Side-chain changes in a minibinder against a CBS domain protein

A protein surface that mixes backbone amides, small hydrophobic side chains and charged groups poses an awkward chemical problem, because a partner has to cover the greasy parts while compensating the polar ones for the water they lose. The surface here belonged to a CBS domain-containing protein from Actinokineospora, and the partner was a 65-residue minibinder. All structures and effects on binding were computed, so they are plausible guesses rather than measurements.

The target sequence was: MTGSGRVCEVMTGQVVGITPDAPVNVALRLMARSAVRHLPVITGERCVGVLHESDLLWHVWASGNDTTPVTQLMRPATPVVGPPTDVRAAAATMAAAVTDVLLVVDEGRLEGILTATDLVRALAG

The binder started as: MKLSKEEKKERIKKRLENADDEDEILDLFELVIALIKGSSRKIPYFGFKIEEAKENIKKYLEELR

The first step modeled I33V, in the binder's second helix, and it appeared to leave binding unaffected. Neither version could be placed reliably on the target, so the loss of a methyl group had no structural reading. The starting sequence remained the working design.

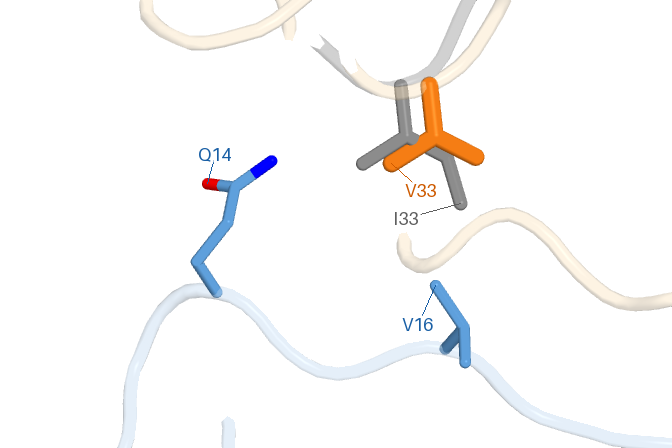
The I33V substitution near target Gln14 and Val16, with the old side chain gray, the new one orange and target residues blue. Here and below, any dashes link polar atoms that lie close in one sampled model; the text counts only contacts that most of the models share.

The K37R substitution, in the loop after that helix, was neutral for predicted affinity. One positive side chain replaced another, the binding mode stayed undefined, and the change was dropped.

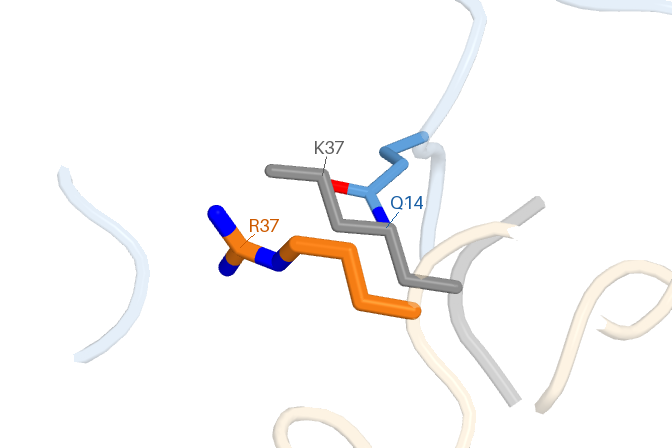
K37R beside target Gln14.

When F48Y was introduced in the loop after the binder's strand, the modeled complex was about as stable as before. With the binder's position still uncertain, the added hydroxyl could not be interpreted, and it was not kept.

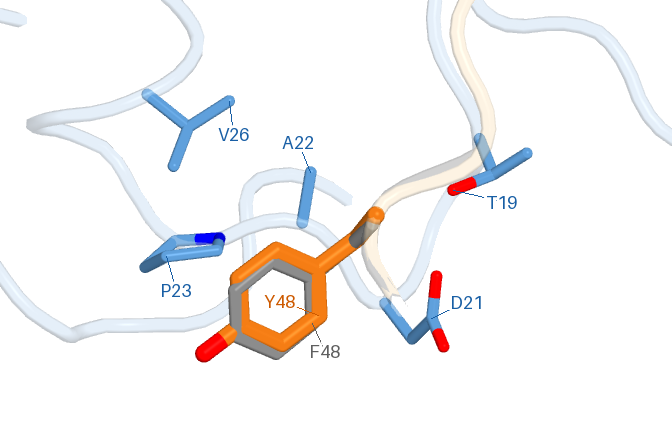
F48Y with target Thr19, Asp21, Ala22, Pro23 and Val26.

The binder was next changed by I36L and P44F, and predicted binding improved. A defined complex emerged. Binder Leu36, at the end of the second helix, made a backbone hydrogen bond to target Gln14. Phe44, in the binder's strand, lay against the same glutamine and paired its backbone with target Val15 and Gly17. Proline has no amide hydrogen to donate, so its removal plausibly allowed the strands to pair, although the two substitutions were not tested separately. Both entered the working design.

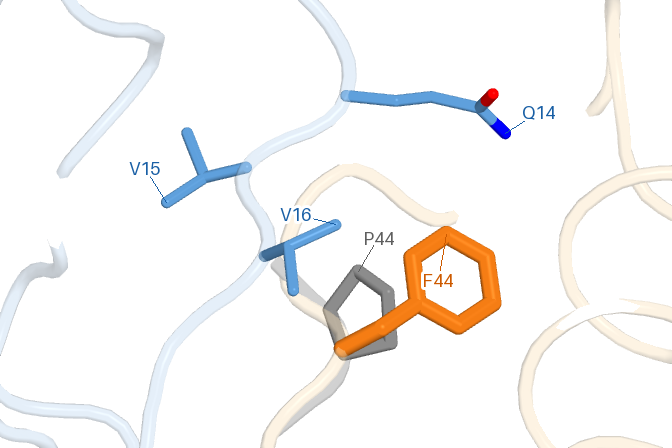
P44F with target Gln14, Val15 and Val16.

Introduced together, K37L, R41Y and F44T were a setback for computed binding. In the binder's loop, Lys37 had only grazed target Gln14, while Arg41 had formed a salt bridge with target Glu45. That charge pair and the ring at binder position 44 were removed at once, and the complex lost its defined arrangement. Either loss could have mattered, and the set was discarded.

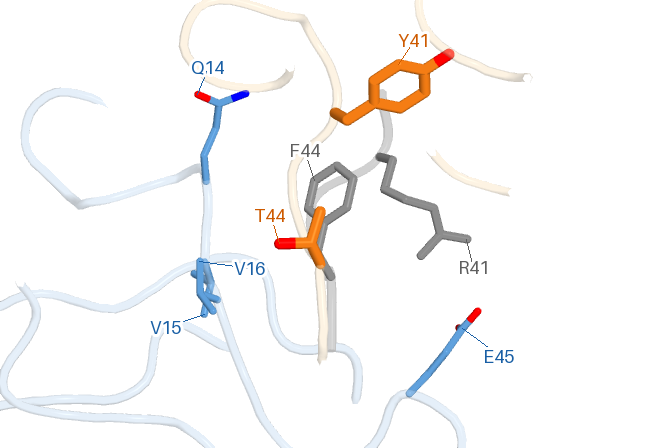
F44T and R41Y with target Gln14, Val15, Val16 and Glu45.

The variant with E30M, S39L and E52P was predicted to engage the target about as strongly as the working design did. Methionine at binder helix position 30 gave up a salt bridge to target Arg33 but lay against Arg33 and Ser34. Binder Leu39 lost the serine's faint contact with target Gln14, and Pro52, in the third helix, removed a negative charge close to target Asp21. A backbone hydrogen bond to Gln14 also shifted from binder Leu36 to Ile33. Gains and losses may have cancelled, and nothing was retained.

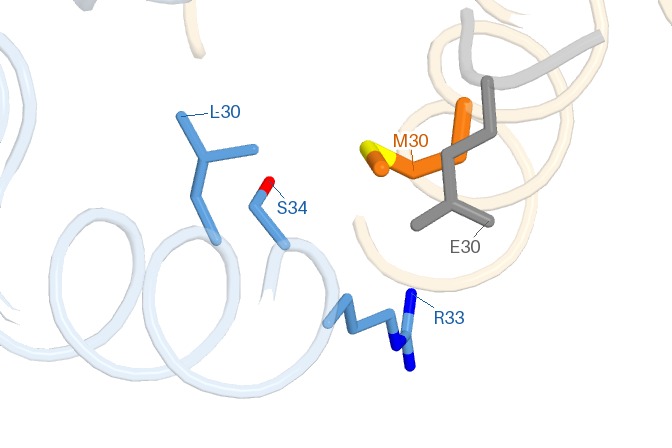
E30M with target Leu30, Arg33 and Ser34.

The next model carried F29G, E30W and K42P, which appeared to impair binding. Binder Phe29 had covered target Val16 and Leu30, Glu30 had paired with target Arg33, and Lys42 had supplied both a backbone hydrogen bond to target Val15 and a salt bridge to target Glu111. No dependable placement survived. Glycine tends to destabilize a helix, tryptophan needs room and proline can interrupt strand pairing, so any of them might have been responsible. All were rejected.

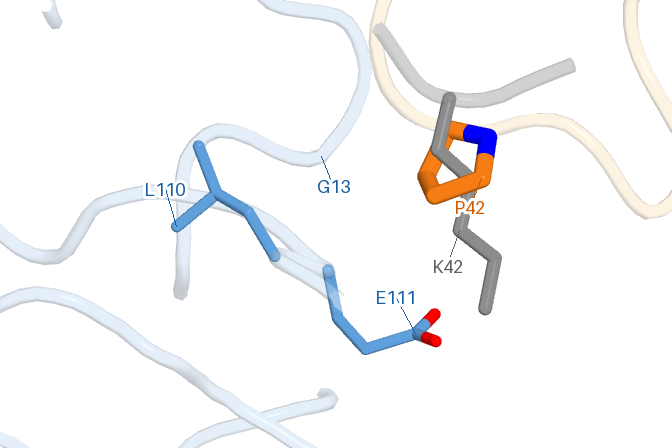
K42P with target Gly13, Leu110 and Glu111.

The F29L, L36H and F48V substitutions were together neutral for predicted affinity. Binder Leu29 scarcely reached target Val16, and Val48 kept target Ala22 and Pro23 but lost Asp21 and Val26. Binder His36 preserved the backbone hydrogen bond to target Gln14, which evidently did not require leucine. Packing also thinned at binder Glu30 and Tyr45, while Phe46 gained contact with target Leu30, perhaps in compensation. The working design stayed as it was.

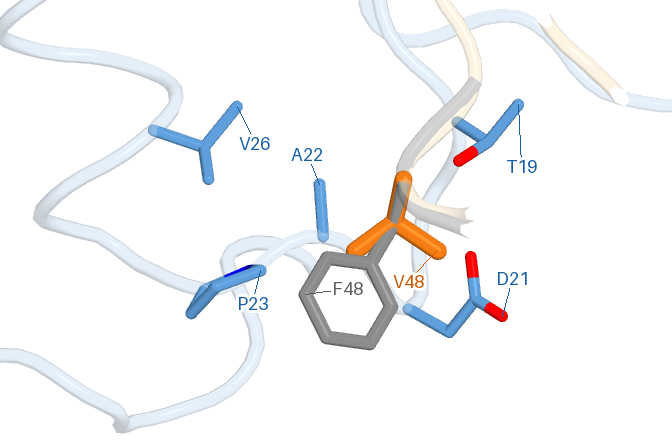
F48V with target Thr19, Asp21, Ala22, Pro23 and Val26.

The variant with I33V, R41I and Y45V was predicted to engage the target far more strongly than the working design did. In the binder's strand, Tyr45 had lain over target Gly17, Thr19 and Ile42, whereas Val45 settled against Ile18 and Ile42. Valine favors strand geometry and suits such aliphatic neighbors. Binder Ile41 traded the salt bridge with target Glu45 for a backbone hydrogen bond to target Gln14, and binder Gly38 and Ser39 now bonded to that glutamine too.

On the helix, binder Val33 only brushed target Val16. Elsewhere, binder Phe46 reached target Leu30, and binder Asp23 lost its bridge to target Arg33. A better seated strand and loop seemed the likely explanation, though no single substitution could be credited. All three were carried forward.

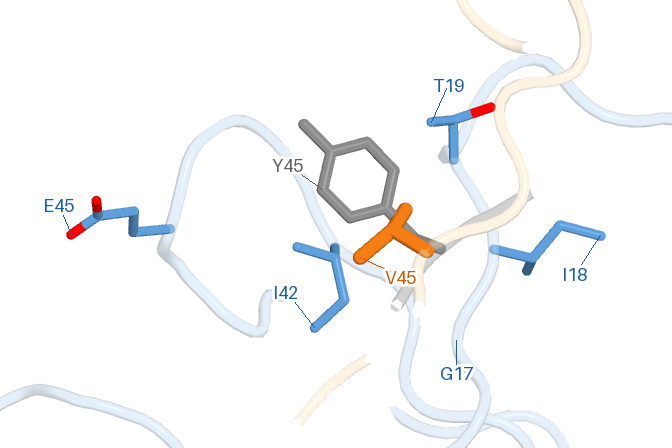
Y45V with target Gly17, Ile18, Thr19, Ile42 and Glu45.

When D23R and F29M were introduced into the second helix, the modeled complex was far weaker. Binder Asp23 had formed a salt bridge with target Arg29, and arginine instead put a positive charge beside both Arg29 and Arg33. Binder Met29 made no lasting contact where the phenyl ring had covered target Val16 and Leu30. Repulsion probably compounded the lost packing, and the pair was discarded.

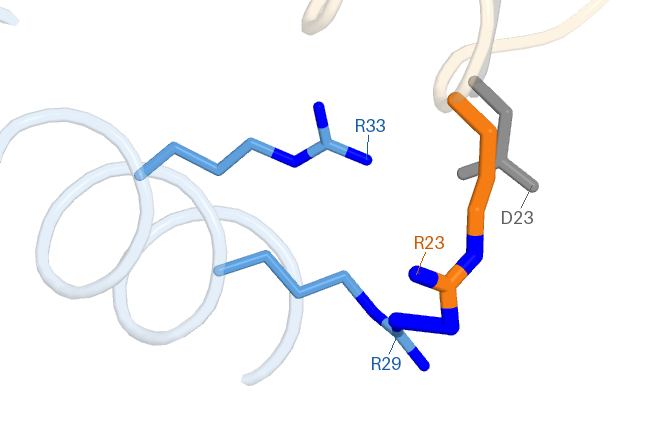
D23R with target Arg29 and Arg33.

The binder was then changed by F48Y again, and this time predicted binding improved. Like the phenylalanine, Tyr48 made a backbone hydrogen bond to target Thr19 and rested on Asp21, Ala22, Pro23 and Val26. Its own contacts therefore did not explain the gain, although binder Phe46 now touched target Ile18 and binder Glu52 no longer sat close to target Asp21. Presumably the substitution could matter only once the binder had a defined seat. Tyr48 joined the working design.

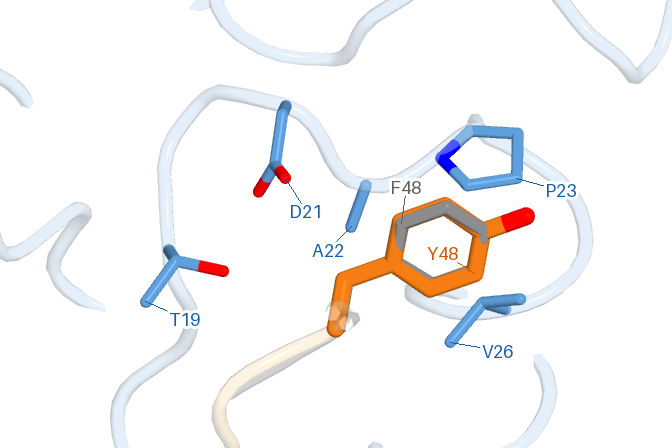
F48Y among target Thr19, Asp21, Ala22, Pro23 and Val26.

Introduced into this binder, L26F and F44W were a setback for computed binding. On the helix, binder Phe26 spread across target Val26, Arg29, Leu30 and Arg33, where leucine had touched only Arg33. Binder Trp44 kept the strand pairing but moved its packing from target Gln14 to Val16. Hydrogen bonds from binder Leu36 and Ser39 to Gln14 disappeared, and binder Glu52 again approached target Asp21. The larger rings may have bought their contacts at the expense of the network around Gln14, and neither was kept.

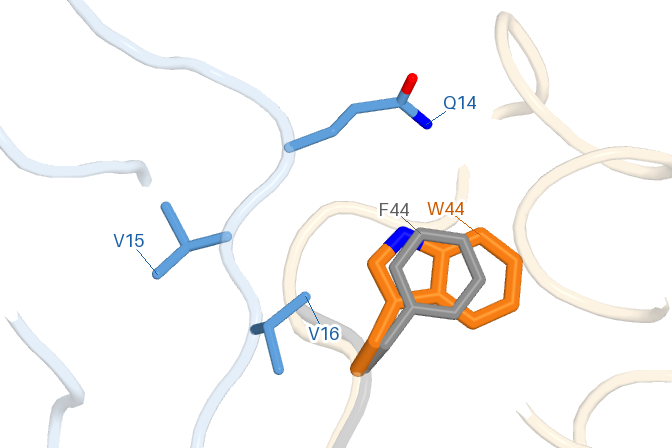
F44W with target Gln14, Val15 and Val16.

The E30A variant was predicted to engage the target more strongly than the working design did. Alanine still touched target Arg33, although the glutamate's salt bridge was gone. Binder Asp23 picked up a bridge to that arginine, and binder Leu26 gained target Leu30, while binder Ile43 and Phe46 lost contact with target Val15 and Ile18, respectively. A short side chain perhaps let the two helices fit together better, with another carboxylate satisfying the charge. Ala30 was carried forward.

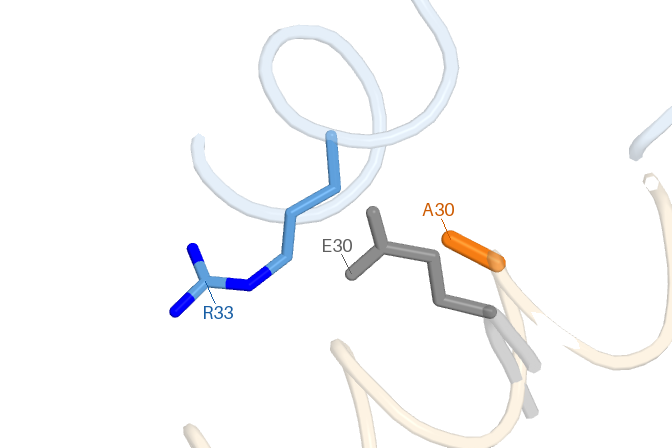
E30A beside target Arg33.

The following step modeled K37R in the now well-seated binder, and it appeared to leave binding unaffected. Lysine and arginine alike only skimmed target Gln14, which suggested a peripheral position. Lysine stayed.

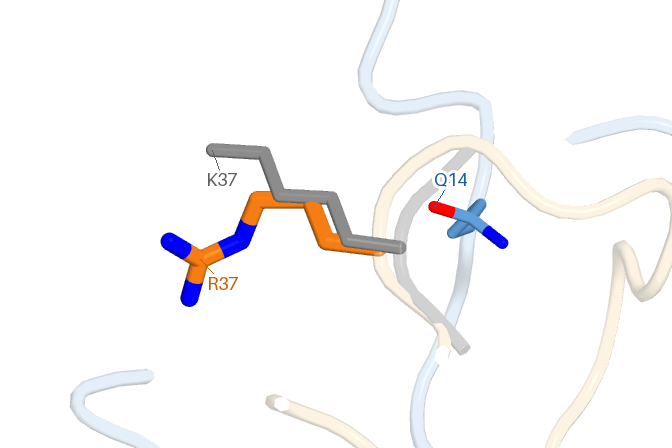
K37R near target Gln14.

The D23F substitution was neutral for predicted affinity. Binder position 23 lost its salt bridges to target Arg29 and Arg33, but the ring lay against target Val26 and Arg29, and binder Asp27 took over from Glu22 in pairing with Arg29. Packing and a neighboring acid could apparently substitute for the aspartate. This hinted that the earlier D23R and F29M result reflected more than a missing negative charge. Asp23 was retained.

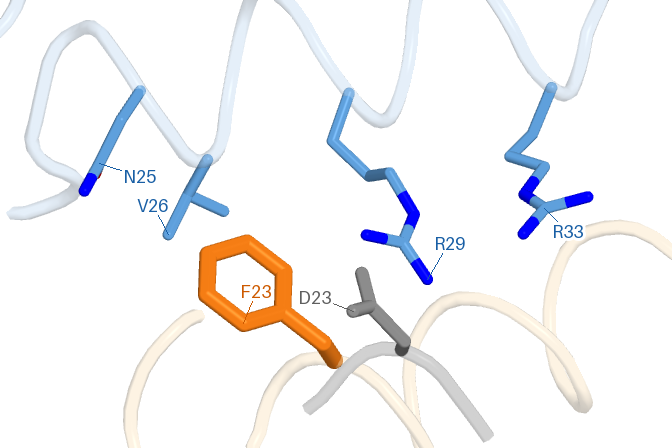
D23F with target Asn25, Val26, Arg29 and Arg33.

When K42R, F44V and Y48N were introduced, the modeled complex was far weaker. All three positions kept their backbone hydrogen bonds. Binder Arg42 still formed the salt bridge to target Glu111 but no longer lay against it, and Val44 still touched target Gln14, yet binder Gly38 and Ser39 lost their hydrogen bonds to that glutamine. Binder Asn48 covered only target Ala22 of the patch that tyrosine had spanned. Strand pairing thus seemed insufficient without the surrounding packing, although the blame could not be divided. The set was rejected.

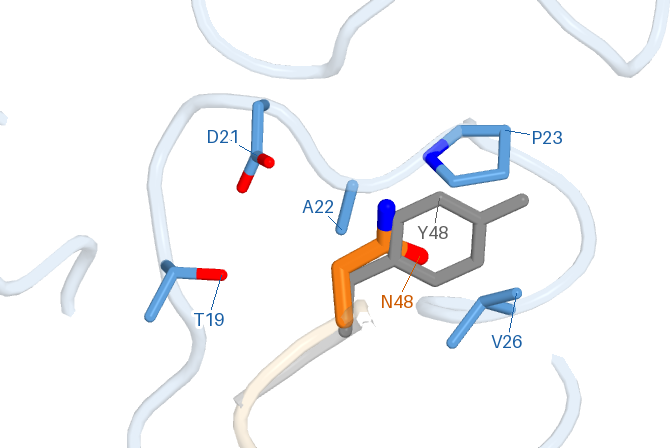
Y48N with target Thr19, Asp21, Ala22, Pro23 and Val26.

The binder was next changed by L26V, with no net effect on predicted binding. The shorter side chain kept target Arg29 and Leu30 but no longer reached Arg33, and binder Phe29 slipped off target Val16. The binder's acids rearranged, with Asp27 replacing Glu22 at Arg29 and Asp23 leaving Arg33 for closer contact with Arg29. These exchanges apparently balanced, and leucine stayed.

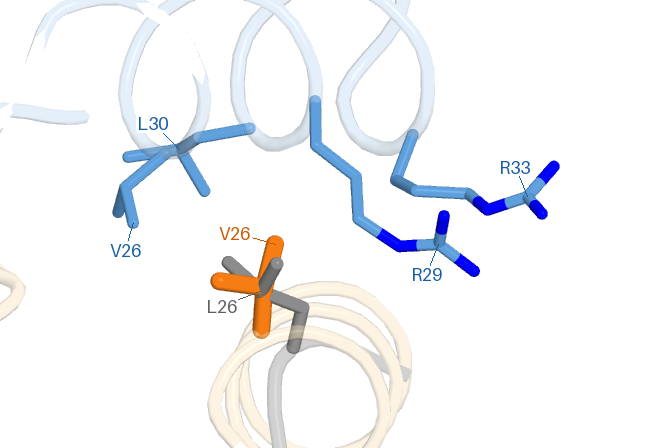
L26V with target Val26, Arg29, Leu30 and Arg33.

Introduced into the working design, A30D was a neutral change for computed binding. Aspartate restored a salt bridge from this position to target Arg33, but binder Asp23 lost its own, and binder Leu26 came away from target Arg29 and Leu30. As with glutamate, an acid here seemed to displace other interactions, though the shorter one did so without a net penalty. Alanine was retained.

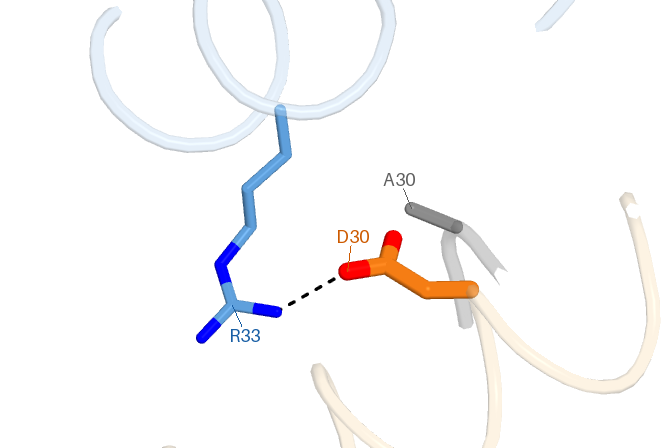
A30D beside target Arg33.

The variant with L26V and G47P was predicted to engage the target about as strongly as the working design did. Binder Val26 reproduced the rearrangement seen with L26V alone. Pro47, just past the binder's strand, made only glancing contact with target Thr19, as glycine had. Proline was presumably tolerated because this position took no part in the backbone pairing. Neither substitution was adopted.

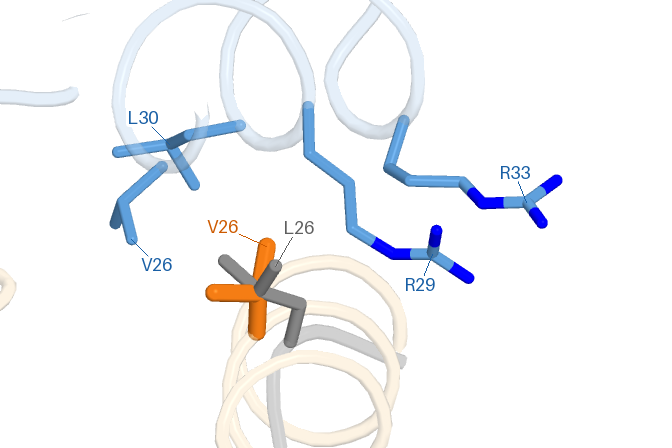
L26V among target Val26, Arg29, Leu30 and Arg33.

The best design overall was therefore the one reached with E30A, which also carried I33V, I36L, R41I, P44F, Y45V and F48Y. It had a confidently modeled interface and was predicted to bind far better than the start.

Its sequence was: MKLSKEEKKERIKKRLENADDEDEILDLFALVVALLKGSSIKIFVFGYKIEEAKENIKKYLEELR

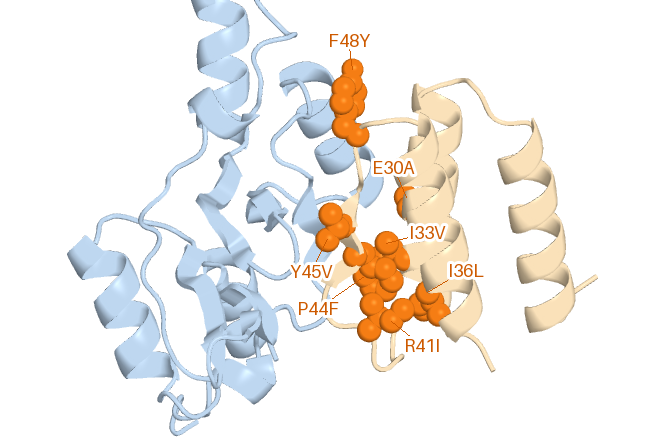
The whole final complex, with the target pale blue, the binder pale orange and side chains that differ from the start as orange spheres.

Taken together, the predictions favored a binder that paired the backbone of positions 42, 44 and 46 with target Val15, Gly17 and Thr19. Along that stretch, the best arrangement had binder Lys42 against target Glu111, Ile43 on target Leu110, a compact valine at 45 against target Ile18 and Ile42, and Phe46 over target Val26 and Leu30. Tyrosine did best at binder position 48, over the patch around target Pro23. Target Gln14 was covered by binder Phe44 and hydrogen bonded by residues 36, 38, 39 and 41.

On the binder's helix, the predictions favored hydrophobic residues at 26, 29 and 33, a short side chain at 30, and acids at 22, 23 and 27 facing target Arg29 and Arg33, although phenylalanine could stand in at 23. They argued against a positive charge at 23, proline at 42 or 44, glycine or methionine at 29, asparagine at 48, and either shrinking or enlarging Phe44. Those warnings all came from combined substitutions, so they were less certain than the predicted gains from Tyr48 and Ala30, each of which was seen on its own.